# Fitting a minibinder to a leucine-binding protein domain

This site poses a problem of mixed chemistry. Tryptophan, proline and valine side chains offer nonpolar surface, but they lie among charged groups and loop backbone that are costly to strip of water. A binder has to accommodate both kinds of surface at once.

The target is a leucine-binding protein domain-containing protein from Alphaproteobacteria: MLTDALAQFLAVKRWRNLFLAVGPGEGDRLYAEAIRRAARKFGLRVVADKPWTHDPGAQRTDTGHVSIAAEAARFTQGAPSHDVLVVADEAGFWGDGLAWRTTDPRPVAGTHGLTPTLWARPHELWGATQLQRRFRARANRWMTPRDHAAWLAVRAVGEAATRARSTEPAAVAAYLRGSEFELAGFKGTRLSFRDWDGQLRQPVLLAGPRELVSVSPQPGFQHQFSELDTLGTDKPETRCRFR

The starting design is a minibinder of 94 residues: DEEIEKMLKYLSSSIEEGYELSEKEKKYLKKLVKFFKNNPEVLEELLRNIKDFNKKEFEEFFKKFGIDLSKYLSEEFFKKIKYRFLQALVFNPD

Backbone model:
């Protein structure tokens, strides 16, 4: 879902040739796999696909910054023509170092730079400012995407239990998947679950470090039931959800 | 034109928050932004070509408009500038 949102945005902007930089972690590999799938889905081309093997954390020397700068330049040396450097660095160990330091600078997206996320600090539309204020009052910190997801999950169960007048898991689950369930998520549209894979229909934010850049689904992507269903697996794409 | 103002706003903010930029570098970049505010067609031409520019081509581009960057533009500073203009294209919807 997140990588589909980024891919839609890049496709709309016609920034279609990707250099994919992949960290050594399992999360990095999974993120990269999702990017490759999204690229195929939305007509992007991965023109380079390279593992990042330098670990600045393991080299605790005075030359740490110089090592990253030299490695960033070497990493992209001789690269095919590309439009965007897409980074898969879930732990955030090295991705900030690429920026302007590559051989021939390009915009950065992925886990760094332009980042697809379900919640971002710069998001202030559709009542989000008030939700963020309430969270900060209780937690004394900014809400993260994980905090927002947990808040949504609790809200969804509570709303369903109230509306179904039951706390039985089966009754709550049935109501959540039903056509009557809708949830306010402070993202400009009411949220609901897909009946074919159980995934929450919600917009994906595309955020820079200090600004909300865009929201996917992007204009021009249409669907029979909801534009939100252009992200993730579509109903015709699901082969067998009963297994 | 509304897109140009948005790009200039993003560039100005990027310059102010650029931790890797010296005060001298910030001063030169602010002058460039001011120049583009008064000459938006030059910014449009730069953005169409900057992806393909090396440092020398970038300097030659500005010489056409009476701006000599050669004594102030290191390779590293050029790359910082190029990155910011390219990021502005990504962060500014068409």
């Amino acid at each position: 879902m997140l990588t589909d949102a980024l891919a839609q945005f890049l496709a709309v902007k016609r920034w279609r040739n990707l250099f994919l930089a992949v960290g050594p972690g399992e999360g990095d590999r999974l993120y990269a796999e999702a990017i490759r799938r999204a690229a195929r889905k939305f007509g992007l081309r991965v023109v380079a696909d390279k593992p990042w093997t330098h670990d600045p954390g393991a080299q605790r020397t005075d030359t740490g910054h110089v090592s990253i700068a030299a490695e960033a330049a070497r990493f992209t040396q001789g690269a095919p023509s590309h439009d965007v450097l897409v980074v898969a660095d879930e732990a955030g160990f090295w991705g900030d170092g690429l920026a302007w330091r590559t051989t021939d600078p390009r915009p950065v997206a992925g886990t760094h730079g332009l980042t697809p996320t379900l919640w971002a600090r710069p998001h202030e539309l559709w009542g989000a400012t008030q939700l963020q204020r309430r969270f900060r009052a209780r937690a004394n910190r900014w809400m993260t995407p994980r905090d927002h997801a947990a808040w949504l999950a609790v809200r969804a169960v509570g709303e369903a239990a109230t509306r179904a007048r039951s706390t039985e898991p089966a009754a709550v689950a049935a109501y959540l998947r039903g056509s009557e369930f809708e949830l306010a998520g402070f993202k400009g549209t009411r949220l609901s679950f897909r009946d074919w894979d159980g995934q929450l229909r919600q917009p994906v934010l595309l955020a820079g470090p200090r600004e909300l850049v865009s929201v996917s689904p992007q204009p021009g992507f249409q669907h029979q039931f909801s534009e939100l269903d252009t992200l993730g697996t579509d109903k015709p794409e699901t082969r067998c959800r009963f297994r | 034109d509304e897109e140009i103002e948005k790009m200039l706003k993003y560039l100005s903010s990027s310059i102010e928050e650029g931790y890797e930029l010296s005060e001298k570098e910030k001063k030169y970049l602010k002058k460039l932004v001011k120049f583009f505010k008064n000459n938006p067609e030059v910014l449009e031409e730069l953005l169409r070509n900057i992806k393909d520019f090396n440092k020398k081509e970038f300097e030659e581009f500005f010489k056409k408009f009476g701006i000599d960057l050669s004594k102030y533009l290191s390779e590293e500073f050029f790359k910082k500038i190029k990155y910011r203009f390219l990021q502005a294209l990504v962060f500014n919807p068409d």

All structures and outcomes here are computed predictions, plausible but untested by experiment. Each trial makes a mutation in the binder and compares it with the reference, the best design up to that point.

## The binder's tail and helix 5

Trial 1. How is p.Asp94Asn expected to affect complex formation?

Prediction: Complex formation is favoured, and this variant becomes the reference. Asp94, at the binder's C terminus, forms a salt bridge with target Lys13, which the neutral asparagine only grazes. The backbone of binder Asn92 gains a hydrogen bond to that lysine, while binder Val90 loses contact with target Leu114. A better-seated tail may outweigh the lost charge pair.

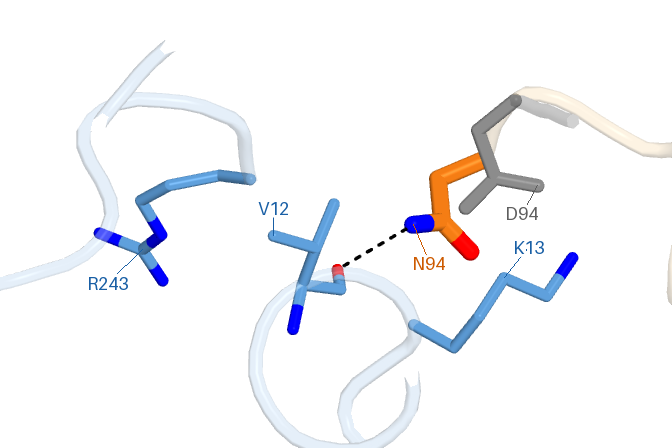
The p.Asp94Asn mutation, with the old side chain in gray, the new one in orange, and target Val12, Lys13 and Arg243 in blue. Dashes in these pictures mark polar contacts in a single prediction; a bond that most other predictions lack is treated as absent in the text.

Trial 2. True or false: p.Lys80Ile strengthens modelled binding?

Prediction: False; binding weakens, and Lys80 stays. Both side chains rest against target Trp100 from helix 5, but other contacts shift. Binder Glu16 replaces Glu20 on that ring, and binder Glu17 gains a backbone hydrogen bond to target Arg101 while approaching target Asp96. That meeting of negative charges may contribute to the loss.

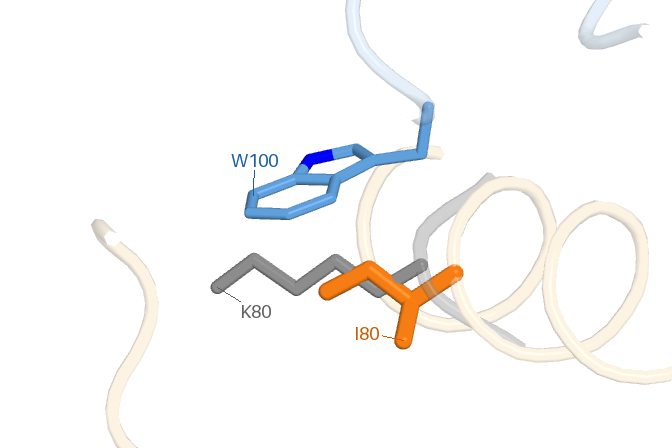
The p.Lys80Ile mutation beside target Trp100.

Trial 3. Is p.Val90Phe worth making?

Prediction: Not for binding; little change is expected, so the reference stands. Val90 in helix 5 touches target Trp15 and Val213. The larger ring reaches target Phe9, Leu10, Trp15, Val84, Pro107, Ala109 and Leu114, and binder Tyr83 meets target Arg106. However, binder Gln87 loses its contact with target Pro107 and its hydrogen bond to the target Val108 backbone, so gains and losses may cancel.

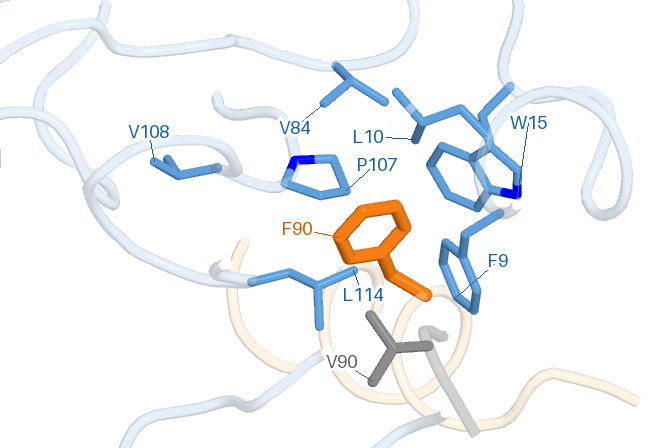
The p.Val90Phe mutation among target Phe9, Trp15, Pro107 and Leu114.

Trial 4. After p.Leu89Ile, is the binder expected to attach better?

Prediction: No, it attaches less well, and Leu89 is kept. Either isomer touches target Trp15, but the hydrogen bond from this residue's backbone to target Lys13 disappears. Isoleucine branches closer to the main chain, which may disturb this end of helix 5.

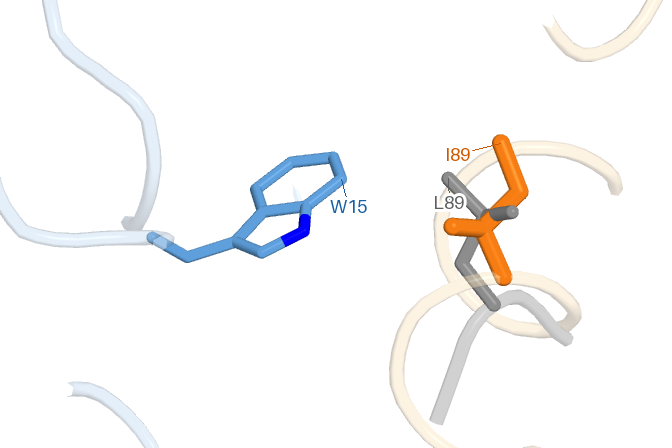
The p.Leu89Ile mutation beside target Trp15.

## Around the target's Trp100 loop

Trial 5. What happens to predicted affinity when p.Glu20Met is introduced?

Prediction: Affinity falls sharply, and the reference is unchanged. In this binder loop, glutamate and methionine both lie against target Trp100, so the contacts do not explain the drop. Losing the negative charge, or a group that is comfortable in water, may be responsible.

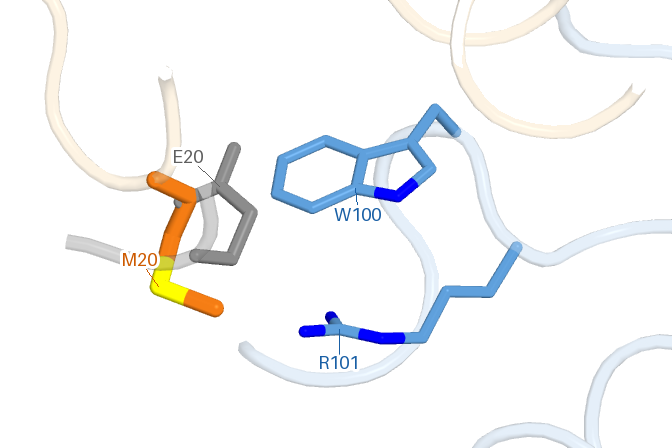
The p.Glu20Met mutation with target Trp100 and Arg101.

Trial 6. What is the expected effect of p.Lys79Asn on complex formation?

Prediction: Complex formation is disfavoured, so Lys79 remains. From helix 5, the lysine donates a hydrogen bond to the backbone of target Thr102 and leans on target Pro105. Asparagine keeps only the proline contact, probably because it is too short to reach that backbone.

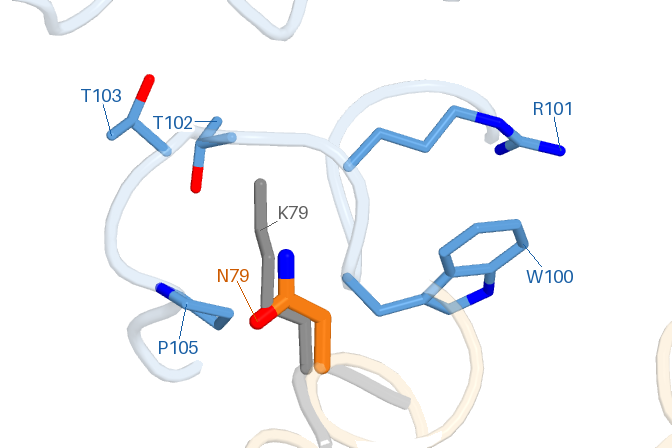
The p.Lys79Asn mutation near target Thr102, Thr103 and Pro105.

## The target's Glu211 region and binder helix 1

Trial 7. True or false: p.Val90Gln strengthens modelled binding?

Prediction: True; binding improves, and Gln90 joins Asn94 in the reference. Valine offers only nonpolar contact with target Trp15 and Val213. Glutamine gives up the tryptophan, keeps the valine and forms a hydrogen bond with target Glu211. Its reach and polar tip appear to suit this border between nonpolar and charged surface.

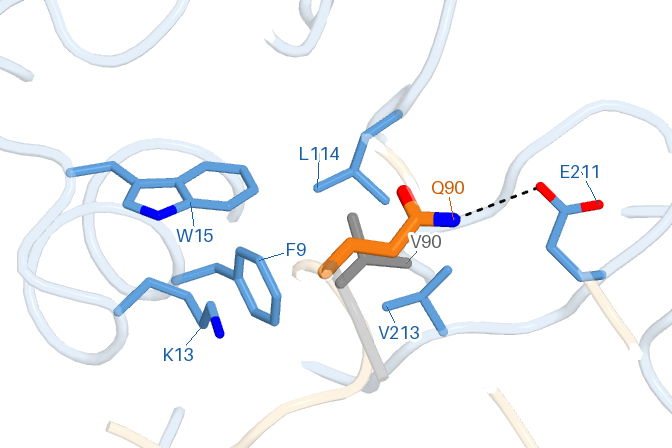
The p.Val90Gln mutation with target Trp15, Glu211 and Val213.

Trial 8. Would p.Glu5Lys be worthwhile?

Prediction: Not for binding, which is expected to stay about level; Glu5 is retained. Neither residue makes lasting contact with the target from this part of helix 1, which probably explains why a charge reversal is tolerated. A new contact between binder Lys79 and target Arg101 brings no evident benefit.

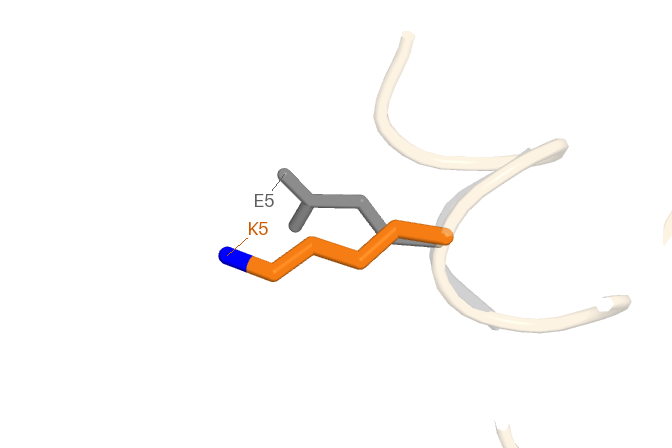
The p.Glu5Lys mutation, with no target residue near enough to draw.

Trial 9. With p.Tyr10Ser, does the modelled binder attach better than before?

Prediction: No, it holds less well, and Tyr10 stays. This helix 1 tyrosine lies against target Glu211, whereas serine forms a hydrogen bond with it. A hydrogen bond that the reference makes from binder Asn94 to the target Val12 backbone is also lost. A small hydroxyl side chain seems a poor substitute for the ring's broad surface.

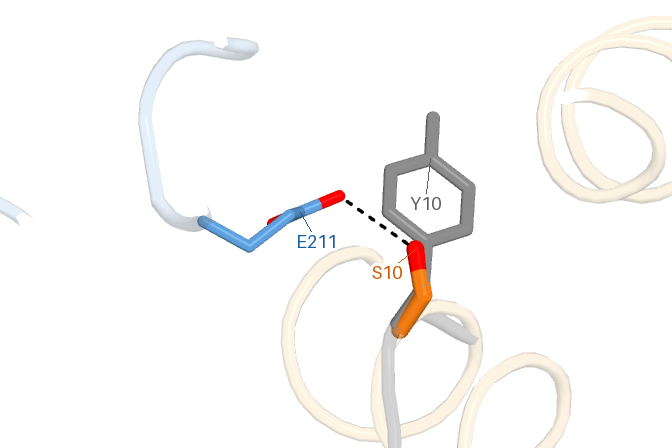
The p.Tyr10Ser mutation beside target Glu211.

Trial 10. How does computed affinity respond to p.Phe91Leu?

Prediction: Affinity falls, so Phe91 is kept. At the end of helix 5, phenylalanine contacts target Glu211 and Val213, but leucine reaches only the valine. Binder Asn94 also loses its bond to target Val12. Both side chains are nonpolar, which suggests that size and flat shape matter here.

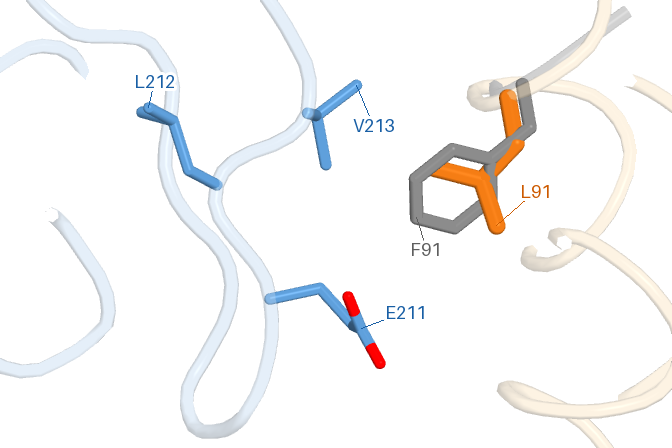
The p.Phe91Leu mutation with target Glu211, Leu212 and Val213.

## Along the binding face of helix 5

Trial 11. What is p.Lys82Phe expected to do to complex formation?

Prediction: Complex formation is strongly disfavoured, and the reference stands. Binder Lys82 forms a salt bridge with target Asp104, despite the positive charge of target Arg106 nearby. With phenylalanine, the binder cannot be placed reliably on the target, so its new contacts are unknown. Loss of the salt bridge is a plausible cause.

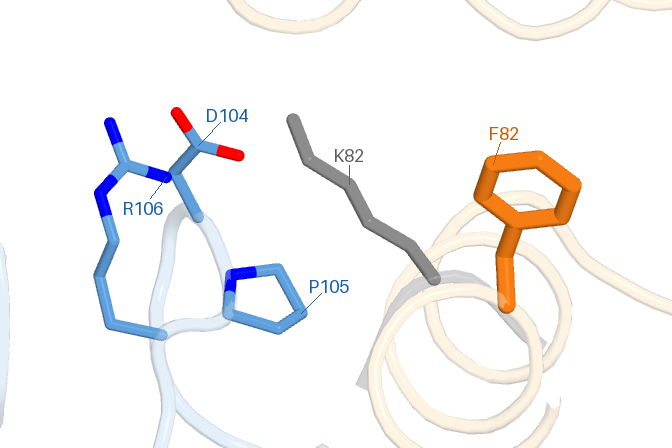
The p.Lys82Phe variant laid onto the reference pose, with target Asp104, Pro105 and Arg106.

Trial 12. True or false: p.Leu86Met tightens modelled binding?

Prediction: False; binding is essentially unchanged, and Leu86 remains. Leucine sits against target Pro107, and the flexible methionine extends to target Arg106 as well. Binder Lys82 gains contact with target Pro105, but binder Gln90 loses its hydrogen bond to target Glu211. The exchange appears roughly even.

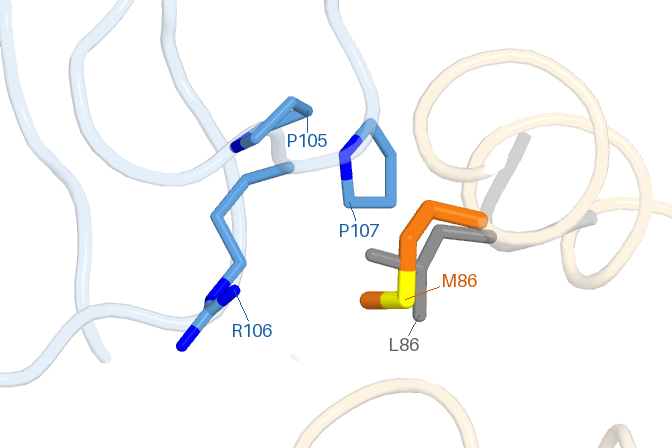
The p.Leu86Met mutation beside target Pro105, Arg106 and Pro107.

Trial 13. Is p.Gln90Asn worth adopting?

Prediction: Probably not; a large loss of binding is expected, and Gln90 is retained. The shorter amide touches target Trp15, Leu114 and Val213 but makes no hydrogen bond to target Glu211. Binder Gln87 parts from target Pro107, and binder Asn94 loses its bond to target Val12. Asparagine may strand a polar group on nonpolar surface that tolerates valine or phenylalanine, whereas glutamine can reach a partner.

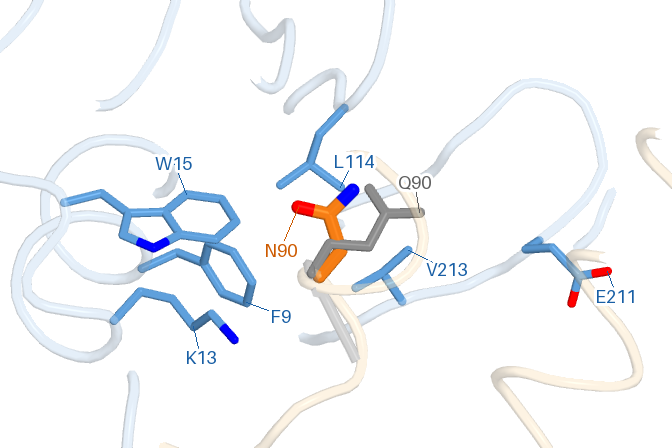
The p.Gln90Asn mutation among target Trp15, Leu114, Glu211 and Val213.

## The flanks of the interface

Trial 14. After p.Lys51Ala, is the binder predicted to hold on better?

Prediction: No, about as before, so the reference is unchanged. Lys51 in helix 3 forms a salt bridge with target Asp83 but also lies against the positively charged target Arg106. Alanine only brushes target Asp104 and Arg106. Removing an attraction and a repulsion together may leave little net effect.

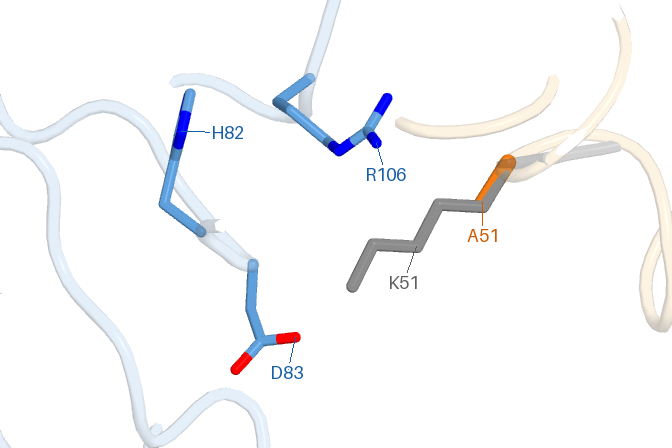
The p.Lys51Ala mutation near target His82, Asp83 and Arg106.

Trial 15. What happens to predicted affinity with p.Asn92Asp?

Prediction: Affinity holds steady, and Asn92 stays. This tail residue bonds to target Lys13 through its backbone, which aspartate does too. That may explain its indifference to the added charge, although binder Asn94 loses its bond to target Val12.

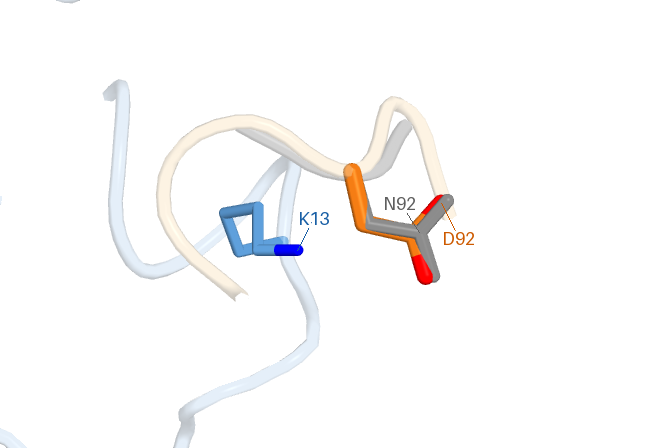
The p.Asn92Asp mutation beside target Lys13.

Trial 16. How is p.Glu20Asp expected to affect complex formation?

Prediction: Complex formation is largely unaffected, and Glu20 is kept. Aspartate preserves the contact with target Trp100 and adds a hydrogen bond to it, while the bonds from binder Gln90 to target Glu211 and binder Asn94 to target Val12 disappear. Set beside the methionine result, this suggests that an acidic group matters more here than chain length.

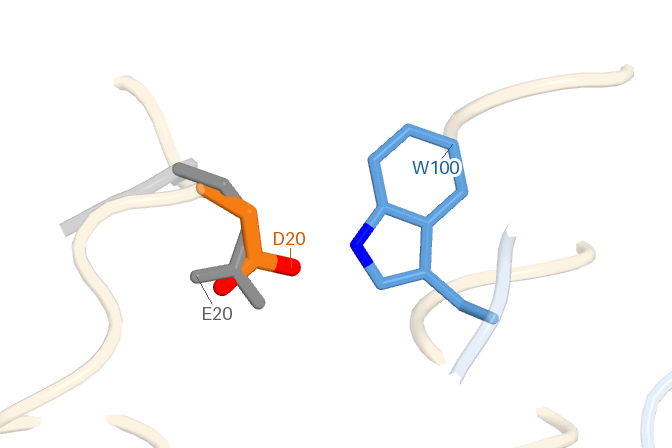
The p.Glu20Asp mutation beside target Trp100.

Trial 17. True or false: p.Glu76Ala strengthens modelled binding?

Prediction: False; binding is much the same, and the reference stands. Glu76 in helix 5 touches target Trp100, while alanine has no persistent target contact. Binder Tyr19 now meets that ring, perhaps compensating. The bond from binder Asn94 to target Val12 is again lost without evident cost.

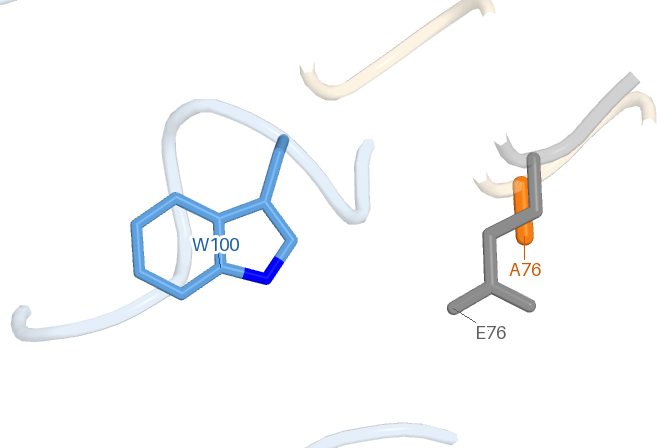
The p.Glu76Ala mutation near target Trp100.

Trial 18. Would p.Lys51Phe pay off?

Prediction: Not for binding; no clear change is expected, and Lys51 remains. Phenylalanine removes both the salt bridge and the repulsion, and lies against target Asp83, Arg106 and Pro107. Binder Leu86 adds contact with target Pro105 and Arg106, while binder Asn94 loses its bond to target Val12. Together with the alanine result, this points to a permissive position.

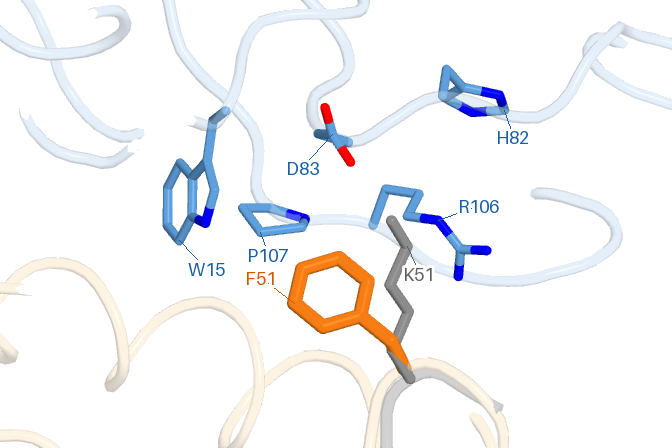
The p.Lys51Phe mutation with target Asp83, Arg106 and Pro107.

## The whole interface

The best design carries p.Val90Gln and p.Asp94Asn and is predicted to bind far better than the starting design, with a confidently modelled interface.

Its sequence is: DEEIEKMLKYLSSSIEEGYELSEKEKKYLKKLVKFFKNNPEVLEELLRNIKDFNKKEFEEFFKKFGIDLSKYLSEEFFKKIKYRFLQALQFNPN

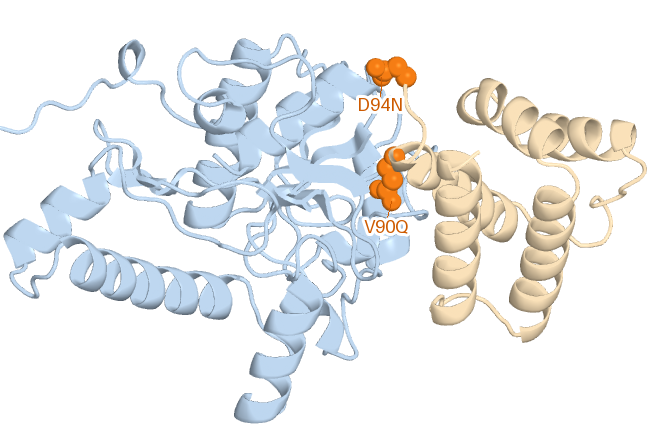
The final complex, with the target in pale blue, the binder in pale orange and the side chains that differ from the start as orange spheres.

The predictions favour a binder that lays helix 5 along the target loop from Ala99 to Val108. On that helix, they favour long, positive side chains at binder positions 79 and 82, reaching the target Thr102 backbone and target Asp104 respectively, and lysine over isoleucine at position 80. Binder Tyr83 and Gln87 also line this loop, though neither is varied, and position 86 accepts leucine or methionine against target Pro107.

Toward target Trp15, Glu211 and Val213, the preferred binder has leucine at position 89, the long amide of glutamine at 90 and aromatic rings at 10 and 91. It also has an acidic residue at 20, beside target Trp100, and a neutral amide at 94, beside target Lys13. The hydrogen bonds of binder Gln90 and Asn94 vanish in some variants without a predicted penalty, so those bonds alone are unlikely to explain the gains.

Binder positions 5, 51, 76 and 92 tolerate the replacements tried, and extra nonpolar contact alone brings no predicted benefit. The changes to avoid most are shortening binder Gln90 to asparagine and trading the charges of binder Glu20 or Lys82 for nonpolar side chains.